# Tuning a nanobody against a Clostridium perfringens acetyltransferase

The target is a GNAT family N-acetyltransferase from Clostridium perfringens, possibly just one domain of it. The site combines hydrophobic strand residues with an acidic loop and neighbouring loops and helices.

Target sequence: ETVSKEYKDSVLELSERDFNPLKIIFFKEKDKIIGFATYIIYIDESGKSIILEYCINKEFRNKGLGKIAYSKLQEKMIKEGAKTIELTPTNKRNELFWKYNGFSNTRIFLQDGRTLLIKKLR

Starting nanobody: DVQLQASGGGSVQAGGSLRLSCVASQNISRFNDVGWYRQVPGSQRERVALIAYPLTITAGSVEGRFTISRDNAKNSIYLQMNNLKPEDSAVYYCRAYSKRAYWGQGTQVTVSS

Predicted structure:
């Protein structure tokens, strides 16, 4: 057991909040879950948003599914009011993935020194 | 309802430091998002720092001079402000989310040259 009950309760409360709710989505192919994402859109901050988690299951990686899944996520976020997306890559390979999807460096570092990437949506 | 009480502002010379505090009336461990914002008269409120687990983000305008932290045991959110510049003068507001967003009343920071 590695996930606390407090964490699960917090995710549920955030997903049910009326204002800038935490969104959890699952990516599927032929009724199989191939990955998931979590994100928040801050409507009252001009549509700034953050992708908090983005994960494609290991067995489905390197088959182009990550780019397709991101494209669908981006379309959904645009319809929900997102104007920009911020995130931090987990490693160099992940960073290349995001840059191929149109994300750019911000010259801003997180407090822990990790790079923040941004994409302006249209 | 959640009440946020911001404090720690004041006047300081350029180059100085201040530590802002924000005490919540309820346990803040349930808030995924906590942050600090600032506003000068005539401008929109600007996000200065945000904790949205697992990310902690600060605005590019503060160029790494500010550090946000939270202490769930003390129901407190902090903003450590170093190497302050006159353009950092503003009213600073803390913010936290539960079922809705809550704002502190603000604390004035004035940086003189």
């Amino acid at each position: 057991e590695t996930v606390s009950k407090e964490y699960k309760d917090s995710v549920l409360e955030l997903s049910e909040r009326d204002f800038n709710p935490l969104k959890i989505i699952f990516f599927k192919e032929k009724d199989k879950i191939i990955g998931f994402a979590t994100y928040i859109i801050y409507i009252d901050e001009s549509g700034k948003s953050i992708i908090l988690e983005y994960c494609i299951n290991k067995e489905f990686r390197n088959k182009g599914l990550g780019k397709i899944a991101y494209s669908k996520l981006q379309e959904k976020m645009i319809k929900e009011g997102a104007k920009t997306i911020e995130l931090t890559p987990t490693n160099k390979r992940n960073e290349l993935f995001w840059k191929y999807n149109g994300f750019s460096n911000t010259r801003i570092f997180l407090q822990d020194g990790r790079t923040l990437l941004i994409k302006k949506l249209r | 309802d959640v009440q946020l009480q911001a404090s720690g502002g004041g006047s300081v010379q350029a180059g100085g430091s201040l530590r802002l505090s924000c005490v919540a009336s309820q346990n803040i461990s349930r808030f995924n998002d906590v942050g600090w914002y600032r506003q000068v008269p005539g401008s929109q409120r600007e996000r200065v720092a945000l904790i949205a687990y697992p990310l902690t983000i600060t605005a590019g305008s503060v160029e790494g001079r500010f550090t946000i932290s939270r202490d769930n045991a003390k129901n407190s959110i902090y903003l450590q402000m170093n190497n302050l510049k006159p353009e950092d003068s503003a009213v600073y507001y803390c913010r936290a989310y539960s079922k809705r967003a809550y704002w502190g009343q603000g604390t004035q920071v004035t940086v003189s040259s």

Every structure and binding effect here is computed, not measured. Numbering runs sequentially along each chain, without an antibody scheme, and residues are the nanobody's unless labelled as the target's. Each mutant is compared with the parent sequence, the best design so far.

Initially, CDR2 rests against target Leu52, Leu110, Gln111 and Leu116. Asp33, Leu50 and Tyr97 surround target Tyr42, and Arg95 forms salt bridges with target Asp44 and Glu45.

## 1. Positions 29, 30 and 50

When p.Ser29Gly/p.Arg30Gln/p.Leu50Phe is introduced, predicted binding declines sharply. The two CDR1 residues have no steady contacts in the parent, whereas Leu50 meets target Tyr42. The mutant yields no reliable pose, so the cause stays unresolved.

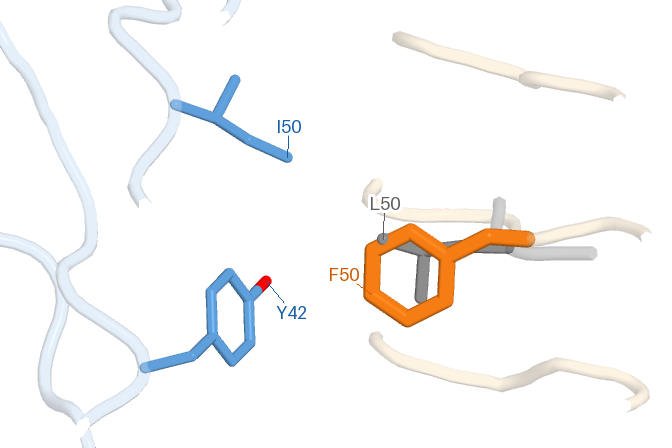
Mutation p.Leu50Phe near target Tyr42 and Ile50, with the old side chain gray, the new one orange and target residues blue. Here and below, any dashes link polar atoms that lie close in one sampled model; the text goes by what most predictions agree on, which may be fewer bonds.

## 2. Position 98

What p.Ser98Glu produces is essentially unaltered predicted binding. This CDR3 serine has no steady partner, and glutamate only grazes target Arg17 and Phe19, forming no salt bridge. The parent sequence stays.

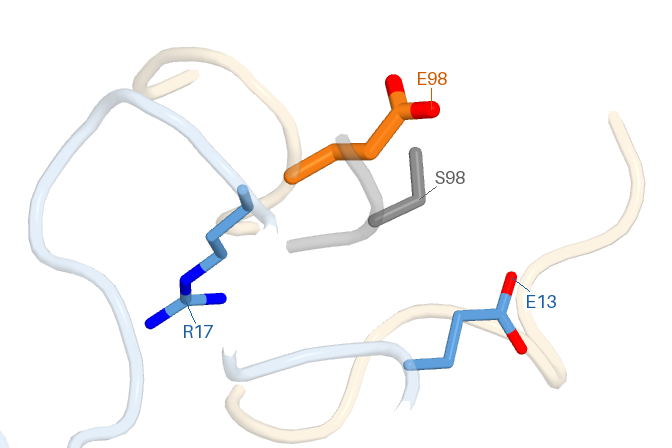
Mutation p.Ser98Glu with target Glu13 and Arg17.

## 3. Positions 54, 55 and 95

With p.Pro54Leu/p.Leu55Phe/p.Arg95Ser, the modelled association deteriorates badly. Two CDR2 residues touching target Leu52 change, and serine cannot reproduce Arg95's salt bridges. Either could matter, but no trustworthy pose emerges.

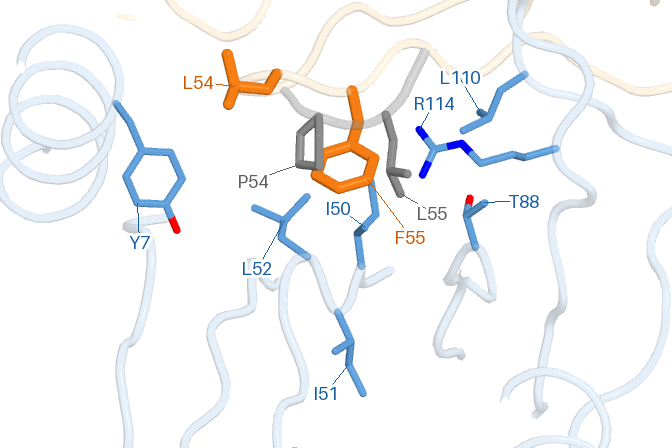
Mutations p.Pro54Leu/p.Leu55Phe near target Leu52, Thr88 and Leu110.

## 4. Position 58

When p.Thr58Tyr enters the parent sequence, predicted binding improves greatly. Tyrosine keeps threonine's contact with target Gln111 and adds a backbone-to-backbone hydrogen bond with target Phe109. Gly60 pairs similarly with target Arg107, though Ile68 loses its bond to target Gln111. Tyrosine may help align CDR2 along this target loop. This mutant becomes the parent.

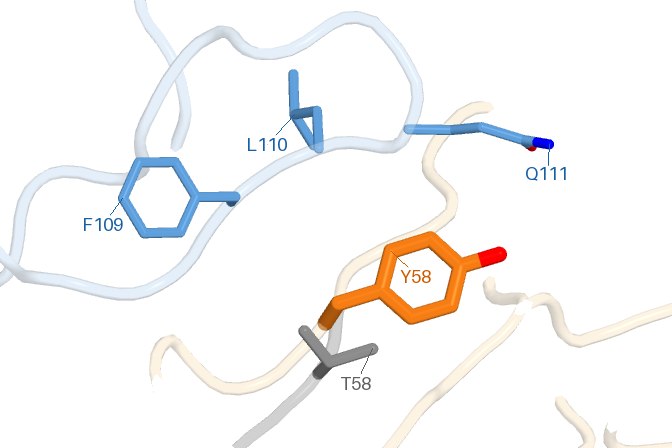
Mutation p.Thr58Tyr beside target Phe109, Leu110 and Gln111.

## 5. Position 53

What p.Tyr53Trp produces is much weaker predicted binding. Both rings merely brush target Leu52, so local contacts explain little. Elsewhere, Asn32 and Asp33 lose their packing against target Leu22 and Tyr42, suggesting that the larger ring disturbs CDR1.

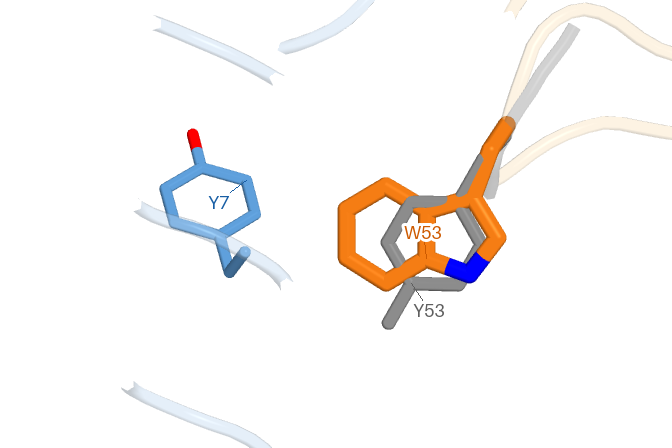
Mutation p.Tyr53Trp near target Tyr7, with the old binder overlaid on the new pose.

## 6. Position 54

With p.Pro54Gly, the computed association deteriorates. Proline touches target Glu53, while glycine has no steady partner. The nanobody shifts, separating Leu55 from target Leu110 and breaking Thr56's backbone bond with target Gln111. Glycine's flexibility may loosen CDR2.

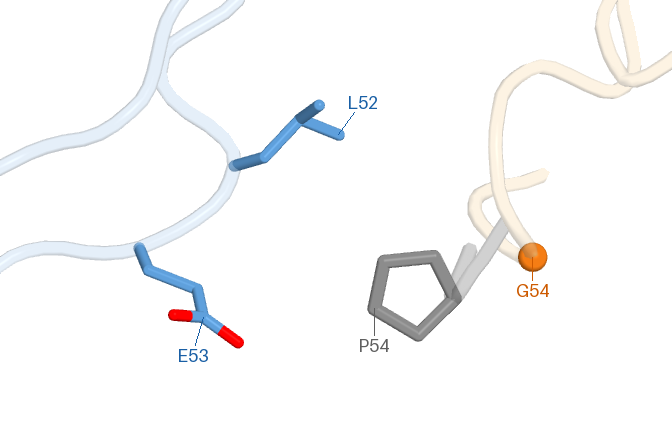
Mutation p.Pro54Gly beside target Leu52 and Glu53.

## 7. Position 57

When p.Ile57Val is introduced, predicted binding declines steeply. Valine still reaches target Leu116, but the pose moves and Thr56 stops packing against target Gln111. The missing methyl group may matter for seating CDR2.

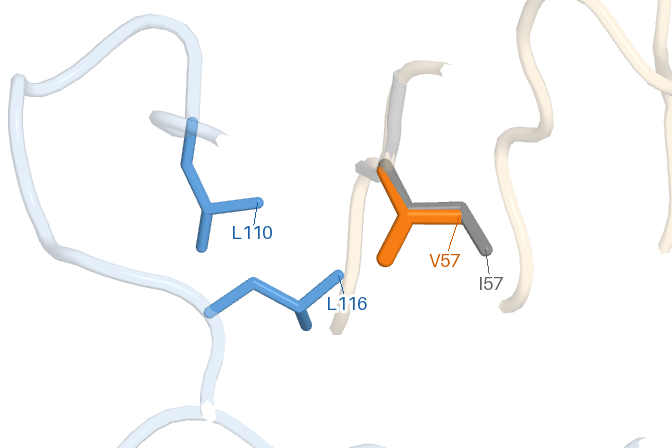
Mutation p.Ile57Val near target Leu110 and Leu116, old binder overlaid.

## 8. Position 54

What p.Pro54Lys produces is tighter predicted binding. Lysine gives up proline's contact with target Glu53 and finds no steady replacement. The benefit is probably indirect, since neighbouring Tyr53 now settles against target Pro21, Leu22 and Ile40. The mutation joins Tyr58 in the parent sequence.

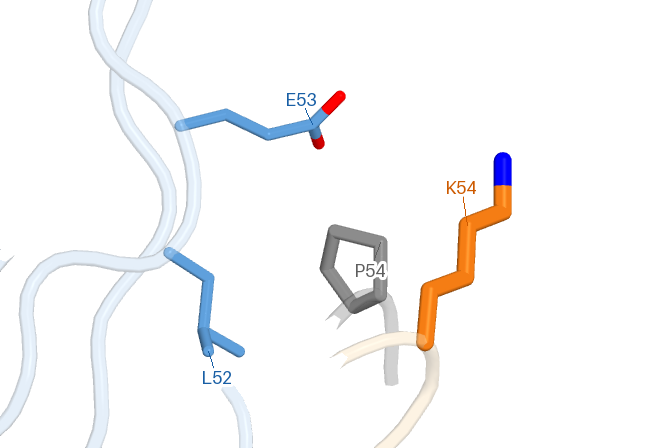
Mutation p.Pro54Lys beside target Leu52 and Glu53.

## 9. Position 97

With p.Tyr97Asn, the modelled association deteriorates severely. This CDR3 tyrosine lies against target Pro21 and Tyr42 and hydrogen-bonds to the backbone of target Ile41 and Ile43. The shorter asparagine contacts only target Asn20, apparently a poor exchange in this pose.

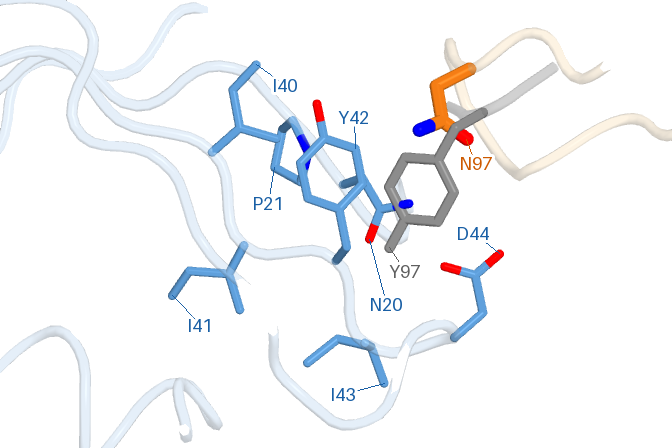
Mutation p.Tyr97Asn among target Asn20, Pro21 and Tyr42.

## 10. Position 52

When p.Ala52Leu is introduced, predicted binding falls sharply. Alanine scarcely reaches the target, whereas leucine meets target Leu14, Ile40, Ile50 and Leu52. However, the pose shifts, costing Tyr53 its contacts with target Pro21 and Leu22, and framework Arg47 its salt bridge with target Glu86. Those losses may outweigh the added hydrophobic contact.

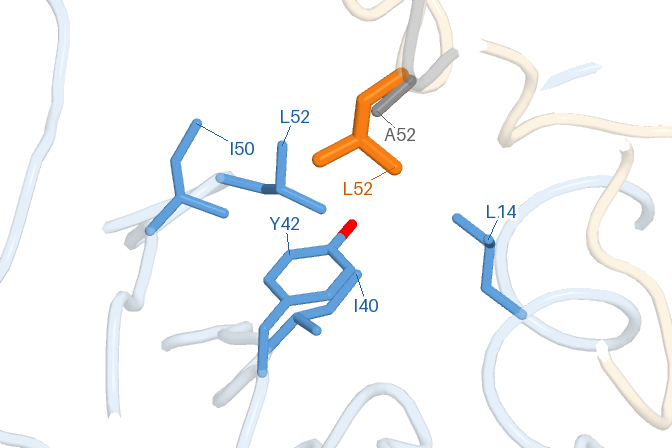
Mutation p.Ala52Leu among target Leu14, Ile40, Ile50 and Leu52, old binder overlaid.

## 11. Positions 56, 58 and 97

What p.Thr56Leu/p.Tyr58Arg/p.Tyr97Trp produces is far weaker predicted binding. The pose moves, and Leu56 lacks threonine's backbone pairing with target Gln111, although Arg58 still bonds to the backbone of target Phe109. Trp97 trades tyrosine's hydrogen bonds for packing against target Arg17, Phe19 and Asn20. No single mutation can be blamed.

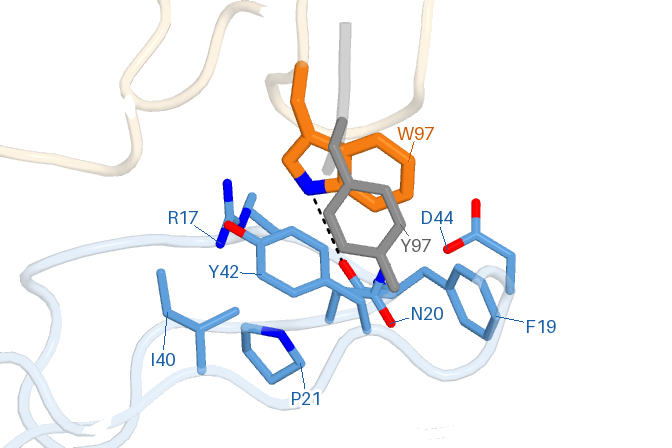
Mutation p.Tyr97Trp near target Arg17, Phe19, Asn20 and Tyr42.

## 12. Positions 52, 97 and 101

With p.Ala52Leu/p.Tyr97Asn/p.Ala101Leu, the computed association seems to hold, although two of these mutations are very costly alone. In a shifted pose, Leu52 meets the target's hydrophobic strands, and Asn97 hydrogen-bonds with target Arg17, Phe19 and Asn20. Leu101 keeps alanine's contact with target Asp44 and adds target Phe19. This CDR3 arrangement may offset the losses, but the parent sequence stays.

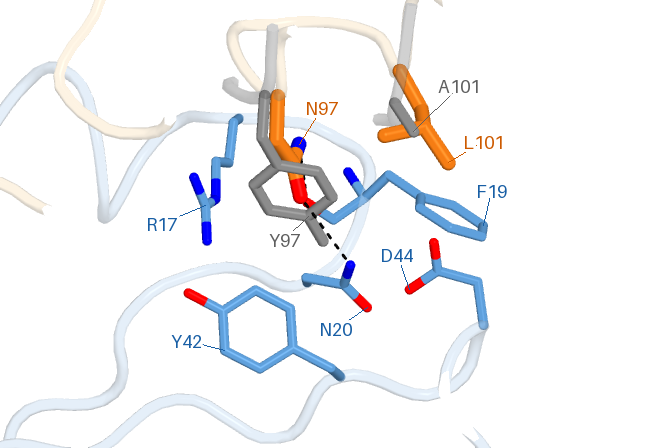
Mutations p.Tyr97Asn/p.Ala101Leu near target Arg17, Phe19, Asn20 and Asp44, old binder overlaid.

## 13. Position 58

When p.Tyr58Trp is introduced, predicted binding drops steeply. Tryptophan only skims target Leu110, losing tyrosine's backbone bond with target Phe109. As the pose shifts, Thr56's bond with target Gln111 goes too. The indole may be too bulky for this alignment.

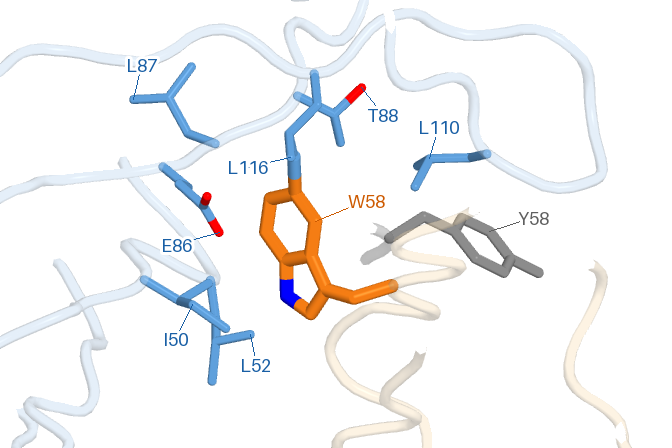
Mutation p.Tyr58Trp near target Leu52, Leu110 and Leu116, old binder overlaid.

## 14. Positions 53, 97 and 101

What p.Tyr53Leu/p.Tyr97Asn/p.Ala101Leu produces is tighter predicted binding. Asn97 and Leu101 repeat their contacts from mutant 12. Position 53 leaves target Pro21, Leu22, Ile40 and Leu52 for target helix residues Tyr7, Ser10 and Leu14. In the new pose, Arg30 forms a salt bridge with target Asp9, and Asn32 hydrogen-bonds to target Ser10.

Comparison with mutant 12 suggests that this CDR3 works better with leucine at 53 than at 52. All three mutations pass into the parent sequence.

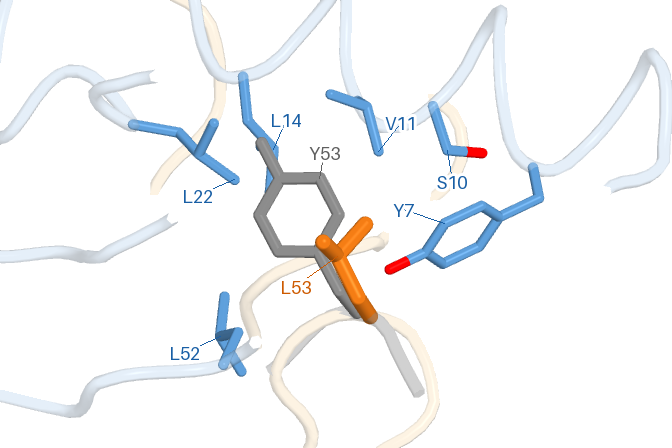
Mutation p.Tyr53Leu near target Tyr7, Ser10 and Leu14, old binder overlaid.

## 15. Positions 50, 95 and 97

With p.Leu50Trp/p.Arg95Asn/p.Asn97His, the modelled association deteriorates greatly. Trp50 reaches target Ile108, where leucine makes only glancing contacts elsewhere. His97 bonds to target Asp44 but drops the hydrogen bonds with target Phe19 and Asn20, and Asn95 loses both salt bridges. Removing a positive charge opposite the acidic loop is a plausible cause, though it is not isolated.

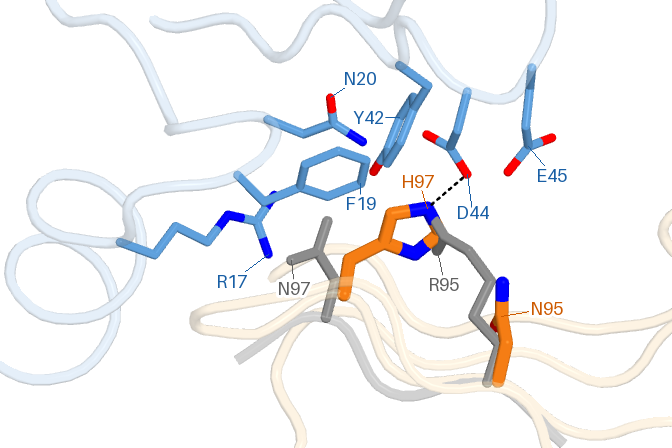
Mutations p.Arg95Asn/p.Asn97His near target Phe19, Asn20, Asp44 and Glu45.

## 16. Positions 30, 56 and 58

When p.Arg30Ala/p.Thr56Ser/p.Tyr58Ile is introduced, predicted binding declines. Ser56 and Ile58 preserve the backbone bonds with target Gln111 and Phe109, so that pairing does not require tyrosine. Ala30 loses the salt bridges with target Asp9 and Glu13, while Leu55 and Ile57 leave target Ile50 and Ile108. Any of these losses could contribute.

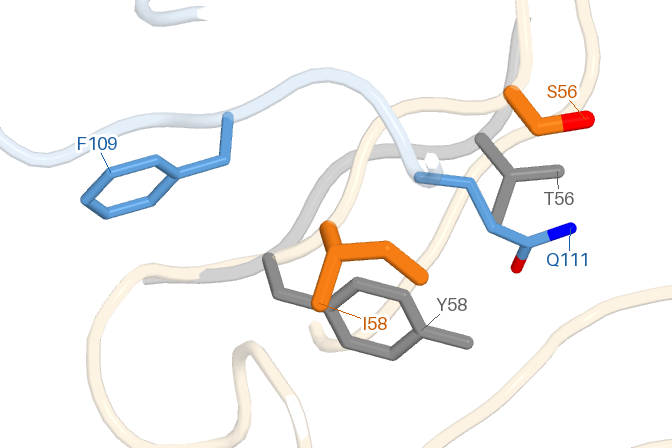
Mutations p.Thr56Ser/p.Tyr58Ile beside target Phe109 and Gln111.

## 17. Position 30

What p.Arg30Asp produces is much weaker predicted binding. Arginine's salt bridges with target Asp9 and Glu13 vanish, aspartate finds no steady partner, and Asn32 loses its bonds to target Ser10 and Glu13. Charge repulsion probably pushes CDR1 away from this acidic helix.

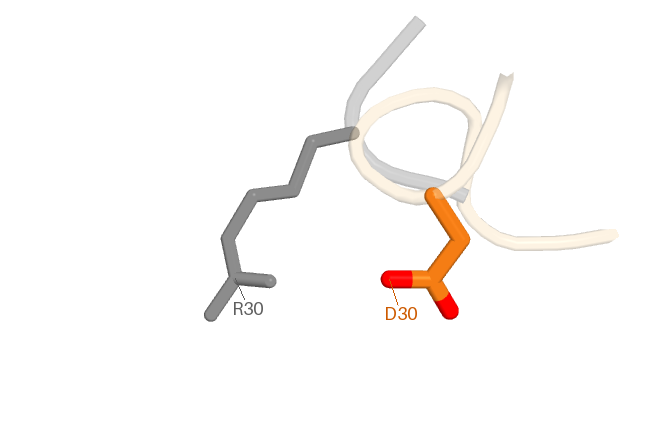
Mutation p.Arg30Asp, old binder overlaid, with no target residue close enough to draw.

## What this target wants

The best design is mutant 14, carrying p.Tyr53Leu/p.Pro54Lys/p.Thr58Tyr/p.Tyr97Asn/p.Ala101Leu. It is predicted to bind far better than the start, with a confidently modelled interface.

Final nanobody: DVQLQASGGGSVQAGGSLRLSCVASQNISRFNDVGWYRQVPGSQRERVALIALKLTIYAGSVEGRFTISRDNAKNSIYLQMNNLKPEDSAVYYCRANSKRLYWGQGTQVTVSS

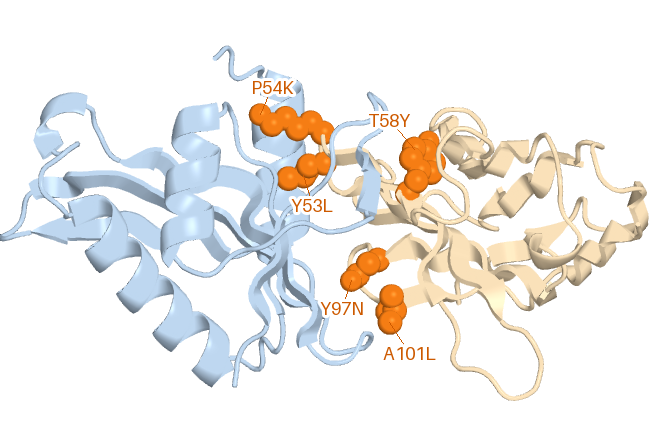
The final complex, with the target pale blue, the nanobody pale orange and changed side chains as orange spheres.

The predictions favor arginine opposite both acidic patches: Arg30 at target Asp9 and Glu13, and Arg95, never mutated alone, at target Asp44 and Glu45. Polar Asn32 and acidic Asp33 complement target Ser10 and Arg17.

In CDR2, they favor aliphatic Leu53, Leu55 and Ile57 against hydrophobic surfaces, with lysine at 54. Thr56, Tyr58 and framework Gly60 pair their backbones with the target's 107–111 loop. In CDR3, polar Asn97 and hydrophobic Leu101 engage the target's 17–20 loop, a predicted gain seen only alongside Leu53.

The models argue against aspartate at 30, glycine at 54, valine at 57 and tryptophan at 53 or 58. Leucine at 52 and asparagine at 97 are disfavored as lone mutations, so judge them together with their partners and the resulting pose.